# Fitting a minibinder to a bacterial sulfatase-modifying factor enzyme-like protein

The surface this binder covers is made of loops, strands and a short stretch of helix, with aromatic side chains set among polar and charged ones. It belongs to a bacterial sulfatase-modifying factor enzyme-like domain-containing protein.

Target sequence: MKRHALPAILGLWVWAAALPAAATPTAPDTVTLGALRWDRTEVSIARFGRFVADTGTRTRAEAEGGGFEFAGGWTRRPGWTWRMPEGRPASDALPAVHLNFDEAAAFCRWAGGRLPTAAEWDSAAYTEQRASPPPPFQRGTTYPFPTGSSPEGANTSDNAGPDRWPTASPTGATRAGVNGLFDMGANVWEWASDQRPGSDGPERRTMGGSWWYGASQMRAGVDAWKPARFHAVYIGLRCVYPADGPAPTR

Starting binder, 63 residues: MSEEEKEKIYKKAFKEFKKDLKKNGFTLEDFKSKIKKNPILNSLYSDYLQYLDQLFMKAMAKQ

The predicted pose of the binder on its target:
């Protein structure tokens, strides 16, 4: 009888080692690319919570009795908020969601920055700019995915990577991608500042895809415009900051 | 939004999805049984979901 080790022991060792290492904050919170510093991850519930504590902000999802998910159409779910993305207690390492464009933009302003344009987001997500990038990335190469040559490692609906989550992954838990940025591909859509007219007021872009979609939605050139006032369980944000300005508010 | 309006949107989007499956050599049964492990099926399903998203956004804007 030989019940050692194979799946349970390996999984246990991997998880135990990853937890202490993931708690060591030696990596910078931002990446400098040209004139901008970029948040390395999507904005977490923890970070958004500090903004809420400082400003007293109440989101539209909170005021309207819950945020949206797609379930037989767009369905408002009571109690679904940035704090509780699925209406139940959530790790504050998860991305903050159920935020409309104005709420995401207000967060970035409070932090000392702004939402990126889609052109800025595309450049950061797909073209490696670091002087000495780690393998497999090469300076000056434009990749088809934010993860590089393949979508492996991204939090998509098919869980193709080595890390699996039922919905959103904690910020920083996937593999670092092009330019050392996390989750530019999938996990949650990210607001960009581009605007167009819409039949229900202005629309803004969302970038990168989400856990709800497969890898095709994280390719360059995919557009997902939403009304600026819309909010859902798979839409979040990250900010950019002047490279020569003060450190972002955290 | 009425159930009739929702059903019309789903029928419209699903018709296009079935065409995409057929163009790529898949049956609906292939989709149901293989979606989690087949990147092509995952991509086709994502396109369908994006199309549904767009159709429902337009319907919500009319309310």
């Amino acid at each position: 009888m030989k019940r050692h080790a194979l799946p349970a022991i390996l999984g246990l060792w991997v998880w135990a080692a990853a937890l202490p290492a993931a708690a060591t904050p030696t990596a910078p919170d931002t990446v400098t690319l040209g004139a901008l510093r970029w948040d390395r991850t999507e904005v977490s519930i923890a970070r958004f919570g500090r903004f809420v504590a400082d400003t007293g902000t109440r989101t539209r999802a909170e005021a309207e009795g819950g945020g949206f998910e797609f379930a037989g159409g767009w369905t408002r779910r009571p109690g679904w908020t940035w704090r509780m993305p699925e209406g139940r207690p959530a790790s504050d390492a998860l991305p903050a969601v159920h935020l409309n464009f104005d709420e995401a933009a207000a967060f970035c302003r409070w932090a000392g920055g702004r939402l990126p344009t889609a052109a800025e987001w595309d450049s950061a997500a797909y073209t490696e700019q670091r002087a000495s990038p780690p393998p497999p990335f090469q300076r000056g190469t434009t990749y088809p995915f934010p993860t590089g040559s393949s979508p492996e490692g991204a939090n998509t609906s098919d869980n193709a990577g080595p890390d699996r989550w039922p919905t959103a992954s904690p910020t920083g838990a996937t593999r670092a991608g092009v330019n050392g940025l996390f989750d530019m591909g999938a996990n949650v859509w990210e607001w960009a500042s581009d605007q167009r007219p819409g039949s229900d007021g202005p629309e803004r872009r969302t970038m990168g895809g989400s856990w709800w979609y497969g890898a095709s939605q994280m390719r360059a050139g995919v557009d997902a415009w939403k009304p600026a006032r819309f909010h859902a369980v798979y839409i979040g944000l990250r900010c950019v900051y002047p490279a020569d300005g003060p450190a972002p508010t955290r | 939004m009425s159930e009739e309006e929702k059903e019309k949107i789903y029928k419209k989007a699903f018709k296009e999805f079935k065409k995409d499956l057929k163009k790529n050599g898949f049956t609906l049964e292939d989709f149901k049984s293989k979606i989690k492990k087949n990147p092509i099926l995952n991509s086709l399903y994502s396109d369908y979901l994006q199309y549904l998203d767009q159709l429902f956004m337009k319907a919500m804007a009319k309310q």

All structures and outcomes here are computed predictions, not assay results. Each step changes the binder and is compared with the current lead, the best design so far, which is initially the starting binder.

## Step 1

Problem. Does binding survive Met57 to Lys and Ala61 to Val, both in helix 3, intact?

Solution. No, predicted binding weakens. Neither design is placed reliably on the target, so contacts offer no explanation, and neither change can be blamed alone.

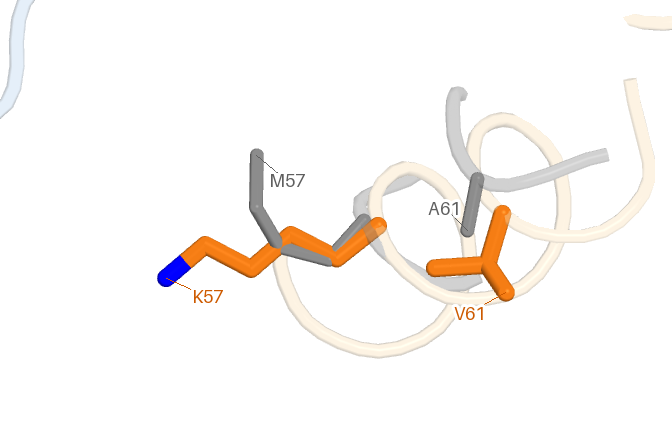
Met57 to Lys and Ala61 to Val, with the old binder overlaid on the new pose: old side chains are gray, new ones orange and target residues blue, though none is near enough to appear here. Each close-up shows one of several predicted models, with close polar atoms joined by dashes; the text counts only contacts that most of the models share.

## Step 2

Problem. Statement: Leu52 to Met, in helix 3, would impair recognition of the target. True?

Solution. True, modelled recognition suffers. Methionine is more flexible than leucine, but without a dependable pose for either design, the cause is unclear.

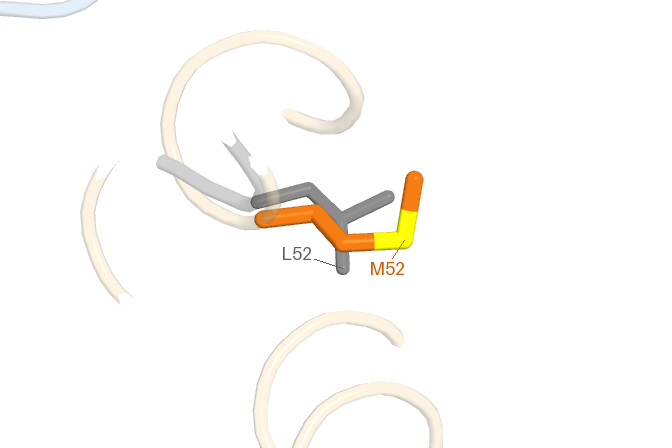
Leu52 to Met, with the old binder overlaid on the new pose and no target residue nearby.

## Step 3

Problem. Does Ser46 to Gln, in helix 3, favour or disfavour binding?

Solution. It disfavours binding in the prediction. The side chain grows while staying polar, but its partners before and after are uncertain.

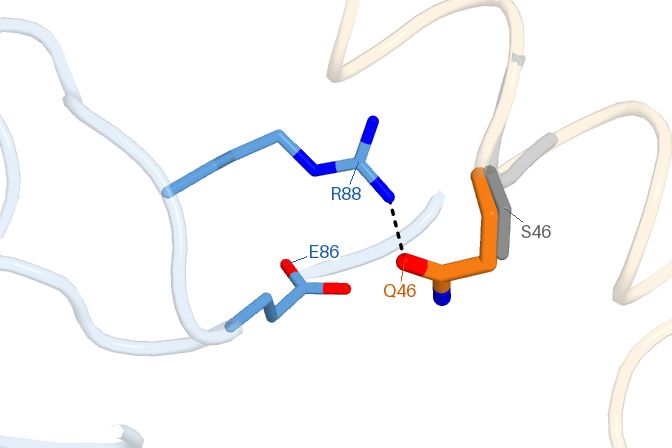
Ser46 to Gln near target Glu86 and Arg88, with the old binder overlaid on the new pose.

## Step 4

Problem. Would you expect Gln50 to Glu, in helix 3, to help this binder engage the target?

Solution. No, it is expected to hinder engagement. A neutral amide becomes a negative carboxylate, though neither pose is trustworthy enough to show why that matters.

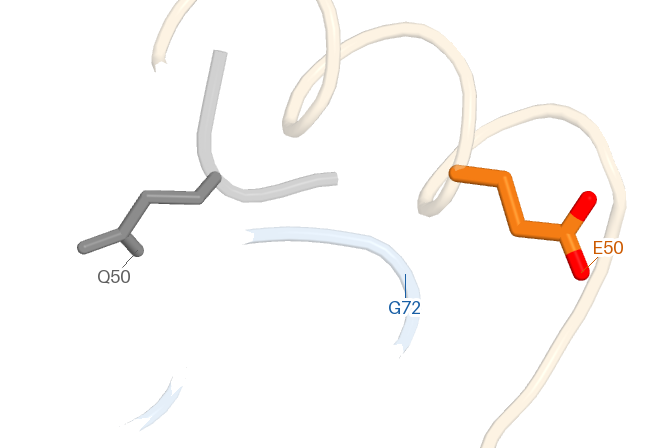
Gln50 to Glu near target Gly72, with the old binder overlaid on the new pose.

## Step 5

Problem. Does binding survive Lys6 to Arg in helix 1 together with Phe56 to Pro in helix 3?

Solution. No, computed binding weakens. Proline may disrupt the helix, but the changes come together and both poses are uncertain.

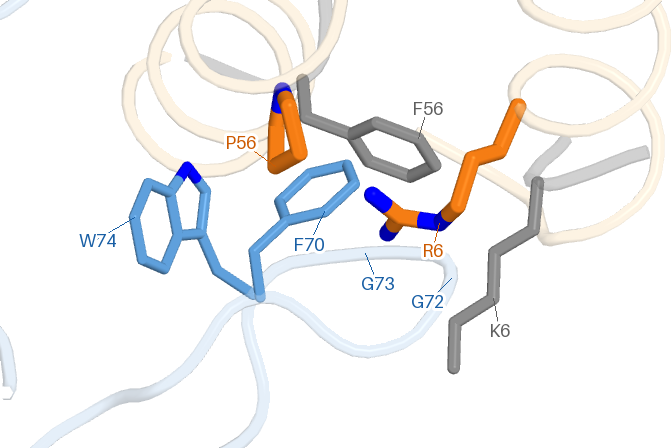
Phe56 to Pro and Lys6 to Arg, with target Phe70, Gly72, Gly73 and Trp74.

## Step 6

Problem. Statement: Met57 to Leu would impair recognition of the target. True?

Solution. Not true; predicted recognition improves greatly, and this becomes the current lead. The binder now takes a well-defined position, with Leu57 against target Trp74, Lys226, Pro227 and Phe230. Branched, less flexible leucine plausibly fits this largely nonpolar patch better than methionine.

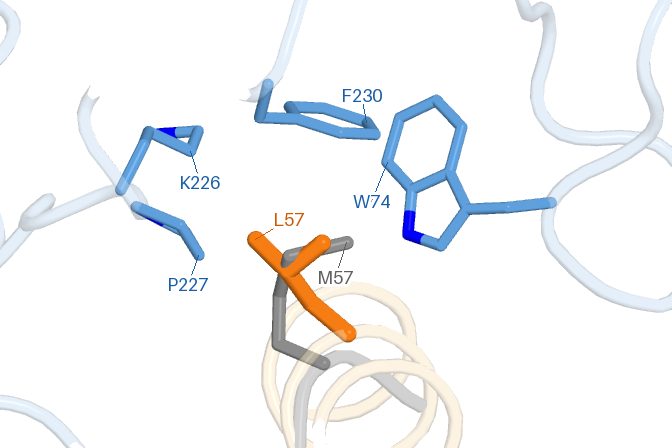
Met57 to Leu, with target Trp74, Lys226, Pro227 and Phe230.

## Step 7

Problem. Does Gln50 to Val favour or disfavour binding?

Solution. It strongly disfavours modelled binding. Gln50 lies against target Tyr213 and Gln217 and hydrogen-bonds to the backbone of Asp223. Short, nonpolar valine cannot make that bond, which may be why the binder's placement becomes unreliable.

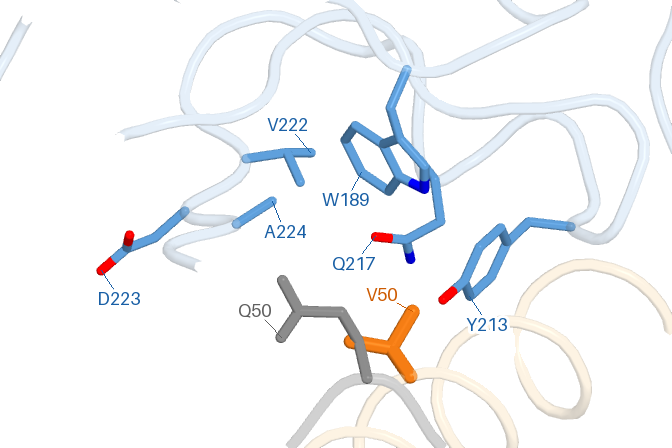
Gln50 to Val, with target Tyr213, Gln217 and Asp223.

## Step 8

Problem. Would you expect Ser46 to Tyr to help the binder engage?

Solution. No, it is predicted to hinder engagement severely. Ser46 nestles against target Gly214 and hydrogen-bonds to its backbone. With tyrosine no clear pose emerges, suggesting too little room for a ring.

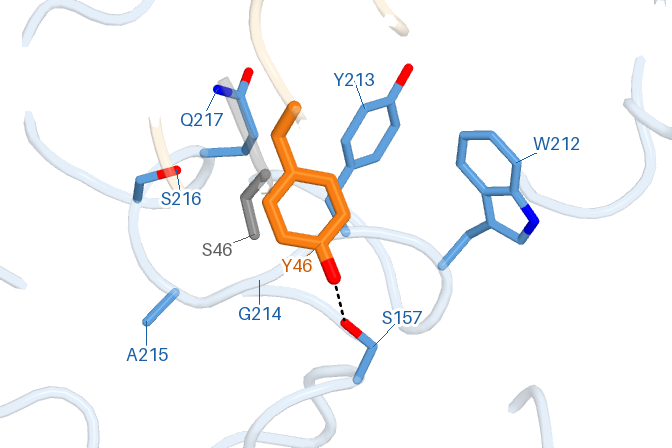
Ser46 to Tyr, with target Tyr213, Gly214 and Ser216.

## Step 9

Problem. Does binding survive Asp53 to Met, in helix 3, intact?

Solution. No, predicted binding weakens. Methionine keeps aspartate's contacts with target Phe70 and Trp74 and adds packing against Trp212 and Tyr213, but loses the hydrogen bonds to Tyr213 and Tyr234. Binder Ser46 also stops packing against target Gly214. Extra nonpolar contact apparently does not repay these losses.

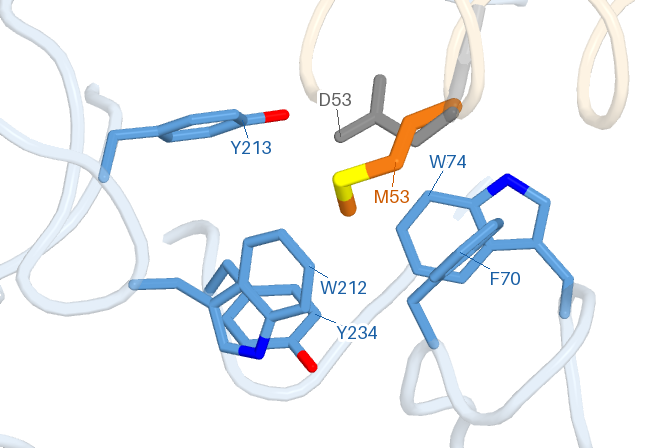
Asp53 to Met, with target Phe70, Trp74, Trp212, Tyr213 and Tyr234.

## Step 10

Problem. Statement: Phe56 to Ile would impair recognition. True?

Solution. True, computed recognition is badly impaired. Phe56 rests on target Phe70 and Gly73, whereas the isoleucine variant cannot be placed with confidence. A flat ring probably suits this surface better than a branched chain.

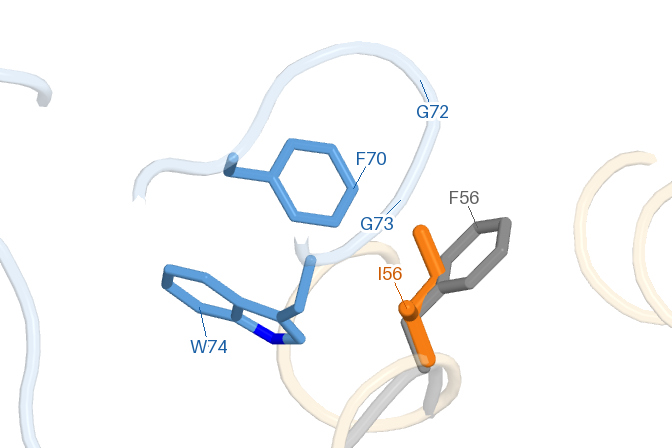
Phe56 to Ile, overlaid on the earlier pose, with target Phe70 and Gly73.

## Step 11

Problem. Do Ser46 to Ala and Asp53 to Ala together favour or disfavour binding?

Solution. They disfavour predicted binding. Ala46 still touches target Gly214 but loses the hydrogen bond. Ala53 keeps the Phe70 contact and its backbone bond to Trp74, but gives up packing against Trp74 and the bonds to target Tyr213 and Tyr234. Either change could be responsible.

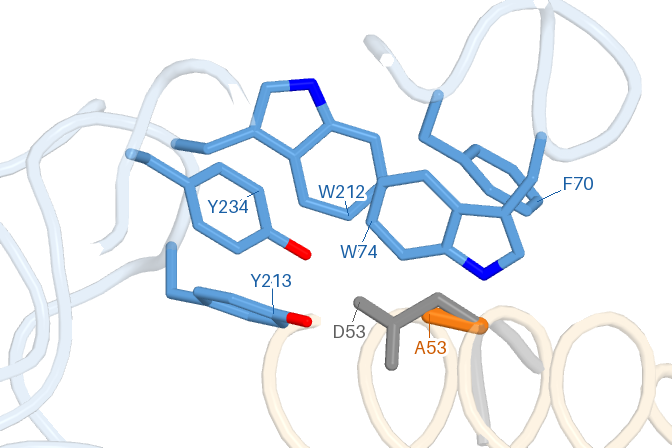
Asp53 to Ala, with target Phe70, Trp74, Tyr213 and Tyr234.

## Step 12

Problem. Would you expect Tyr10 to Ile in helix 1, with Asp47 to Phe in helix 3, to help engagement?

Solution. No, modelled engagement falls sharply. In the current lead, Tyr10 touches target Gly72, and Asp47 hydrogen-bonds to target Ser216 and Gln217. The variant lacks a reliable pose. Phenylalanine cannot replace those bonds, but the loss of Tyr10 may also contribute.

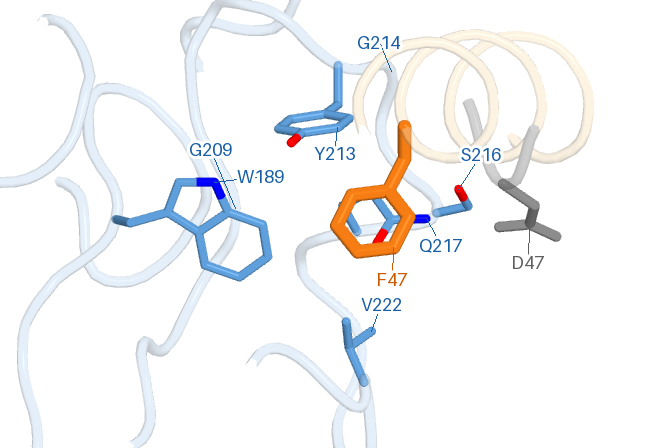
Asp47 to Phe, overlaid on the earlier pose, with target Ser216 and Gln217.

## Step 13

Problem. Does binding survive Ser46 to Arg intact?

Solution. No, predicted binding weakens greatly. Serine's close fit against target Gly214 gives way to an uncertain pose. Glutamine, tyrosine and arginine all fare worse despite their different chemistry, which points to size as the difficulty.

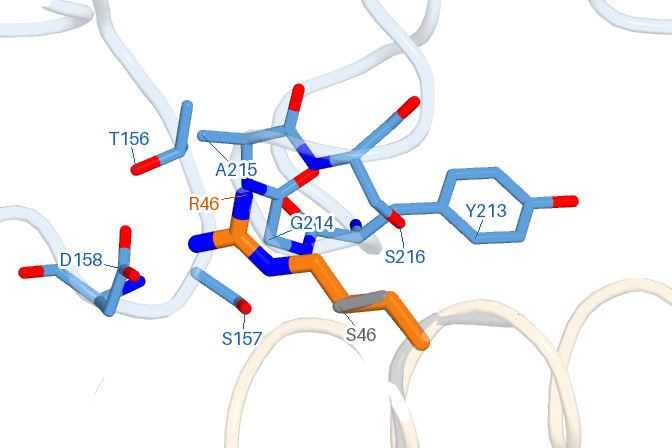
Ser46 to Arg, overlaid on the earlier pose, with target Asp158, Gly214 and Ser216.

## Step 14

Problem. Statement: Ser43 to Asp, in helix 3, would impair recognition. True?

Solution. Not true; computed recognition improves, and Asp43 joins Leu57 in the current lead. Its backbone still bonds to target Ser216, and it adds packing there, a hydrogen bond to that residue's backbone and a salt bridge with target Arg219. A carboxylate seems to suit this polar spot.

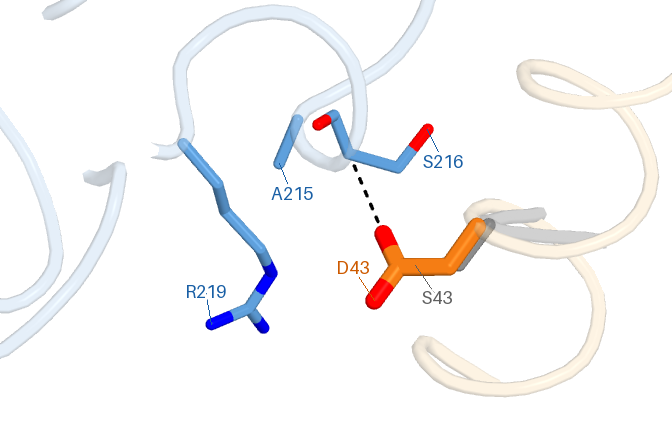
Ser43 to Asp, with target Ala215, Ser216 and Arg219.

## Step 15

Problem. Do Asn42 to Lys and Ala61 to Phe, both in helix 3, favour or disfavour binding?

Solution. They favour predicted binding, and both enter the current lead. Ala61 touches only target Asp200, while Phe61 also reaches Pro227, Arg229 and Phe230. Lys42 merely grazes target Asp158, to which Asn42 hydrogen-bonds. Binder Ser46 gains a bond to target Ser216, as Asp43 loses its bond to that residue's backbone. The ring's wider contact may explain the gain, but neither change is tested alone.

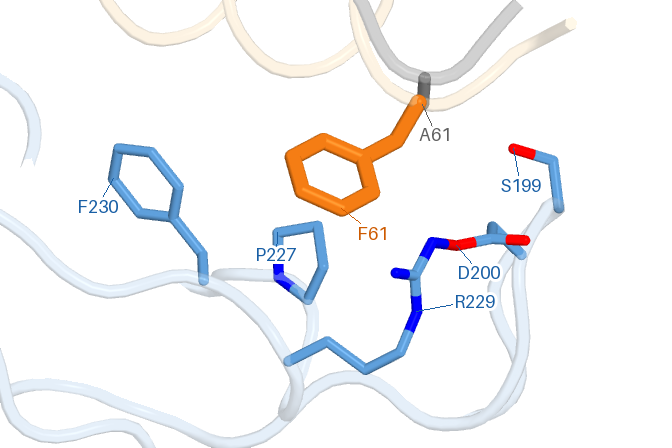
Ala61 to Phe, with target Asp200, Pro227, Arg229 and Phe230.

## Step 16

Problem. Would you expect Gln50 to Ile with Phe61 to His to help engagement?

Solution. No, the pair is expected to hinder it greatly, and the pose becomes doubtful. Isoleucine cannot make glutamine's bond to target Asp223, and the more polar histidine may sit less well against target Pro227 and Phe230. Their effects cannot be separated.

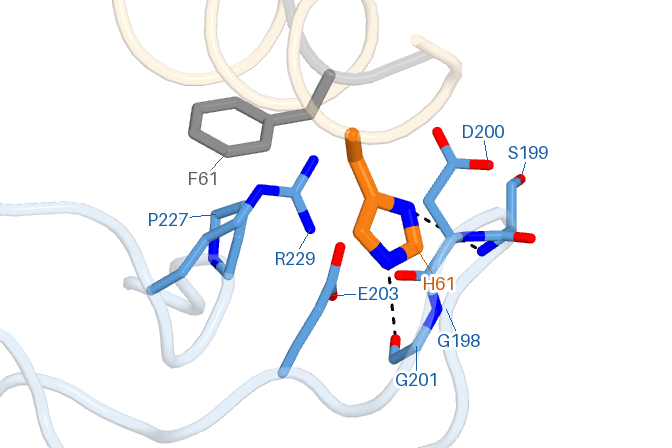
Phe61 to His, with target Asp200, Pro227 and Arg229.

## Step 17

Problem. Does binding survive Asp53 to Glu intact?

Solution. Yes, predicted binding is about the same, so the current lead keeps Asp53. Glutamate retains the hydrogen bonds to target Tyr213 and Tyr234 and adds one to Trp212. Among other shifts, binder Gln50 gains a bond to target Gln217, while binder Leu49 leaves Trp212 and Ser46 loses its bond to Ser216. Gains and losses may cancel.

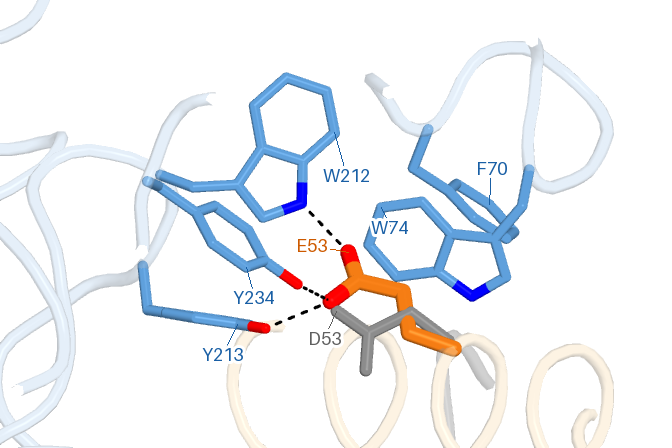
Asp53 to Glu, with target Trp212, Tyr213 and Tyr234.

## Step 18

Problem. Statement: Asp53 to Gln would impair recognition. True?

Solution. Not true; modelled recognition stays roughly steady, and the current lead is unchanged. Glutamine keeps the hydrogen bond to target Tyr213 and adds packing against Trp212, but loses the Tyr234 bond. Binder Ser46 again loses its bond to target Ser216. Compared with methionine, this suggests that hydrogen bonding matters more here than charge.

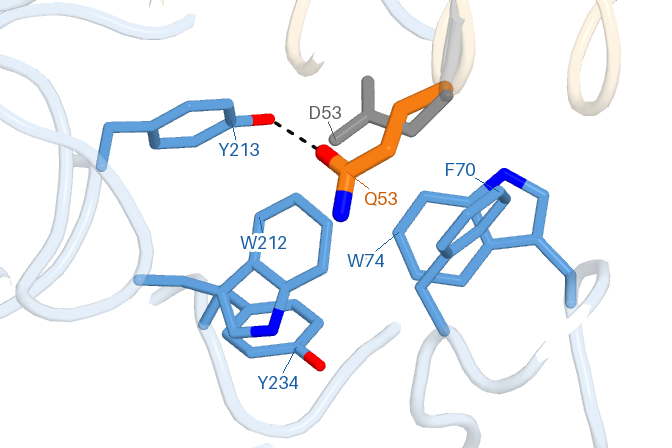
Asp53 to Gln, with target Trp212, Tyr213 and Tyr234.

## What this target wants from a binder

The best design comes from step 15 and is predicted to bind far better than the start. It carries Asn42 to Lys, Ser43 to Asp, Met57 to Leu and Ala61 to Phe.

Final binder: MSEEEKEKIYKKAFKEFKKDLKKNGFTLEDFKSKIKKNPILKDLYSDYLQYLDQLFLKAMFKQ

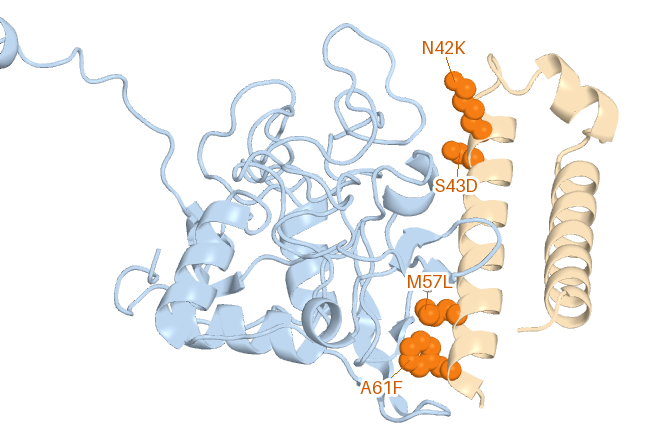
The final complex, with the target pale blue, the binder pale orange and side chains that differ from the start as orange spheres.

Helix 3 carries the modelled interface. Along its earlier turns, the predictions favour polar side chains: Asp43 beside target Ser216, a small Ser46 against target Gly214, Asp47 bonding to target Ser216 and Gln217, and Gln50 reaching the target backbone at Asp223. At position 53, aspartate, glutamate and glutamine serve about equally, each bonding to target Tyr213. Binder Gln54 bonds to the backbone of target Trp225, though it is never varied.

Along the later turns, the predictions favour nonpolar side chains: a ring at 56 over target Phe70, leucine at 57 against target Trp74 and Phe230, and probably phenylalanine at 61. Binder Leu49, Leu52 and Met60 cover further aromatic surface.

The predictions argue against bulk at 46, valine or glutamate at 50, a nonpolar side chain at 53 and loss of the ring at 56.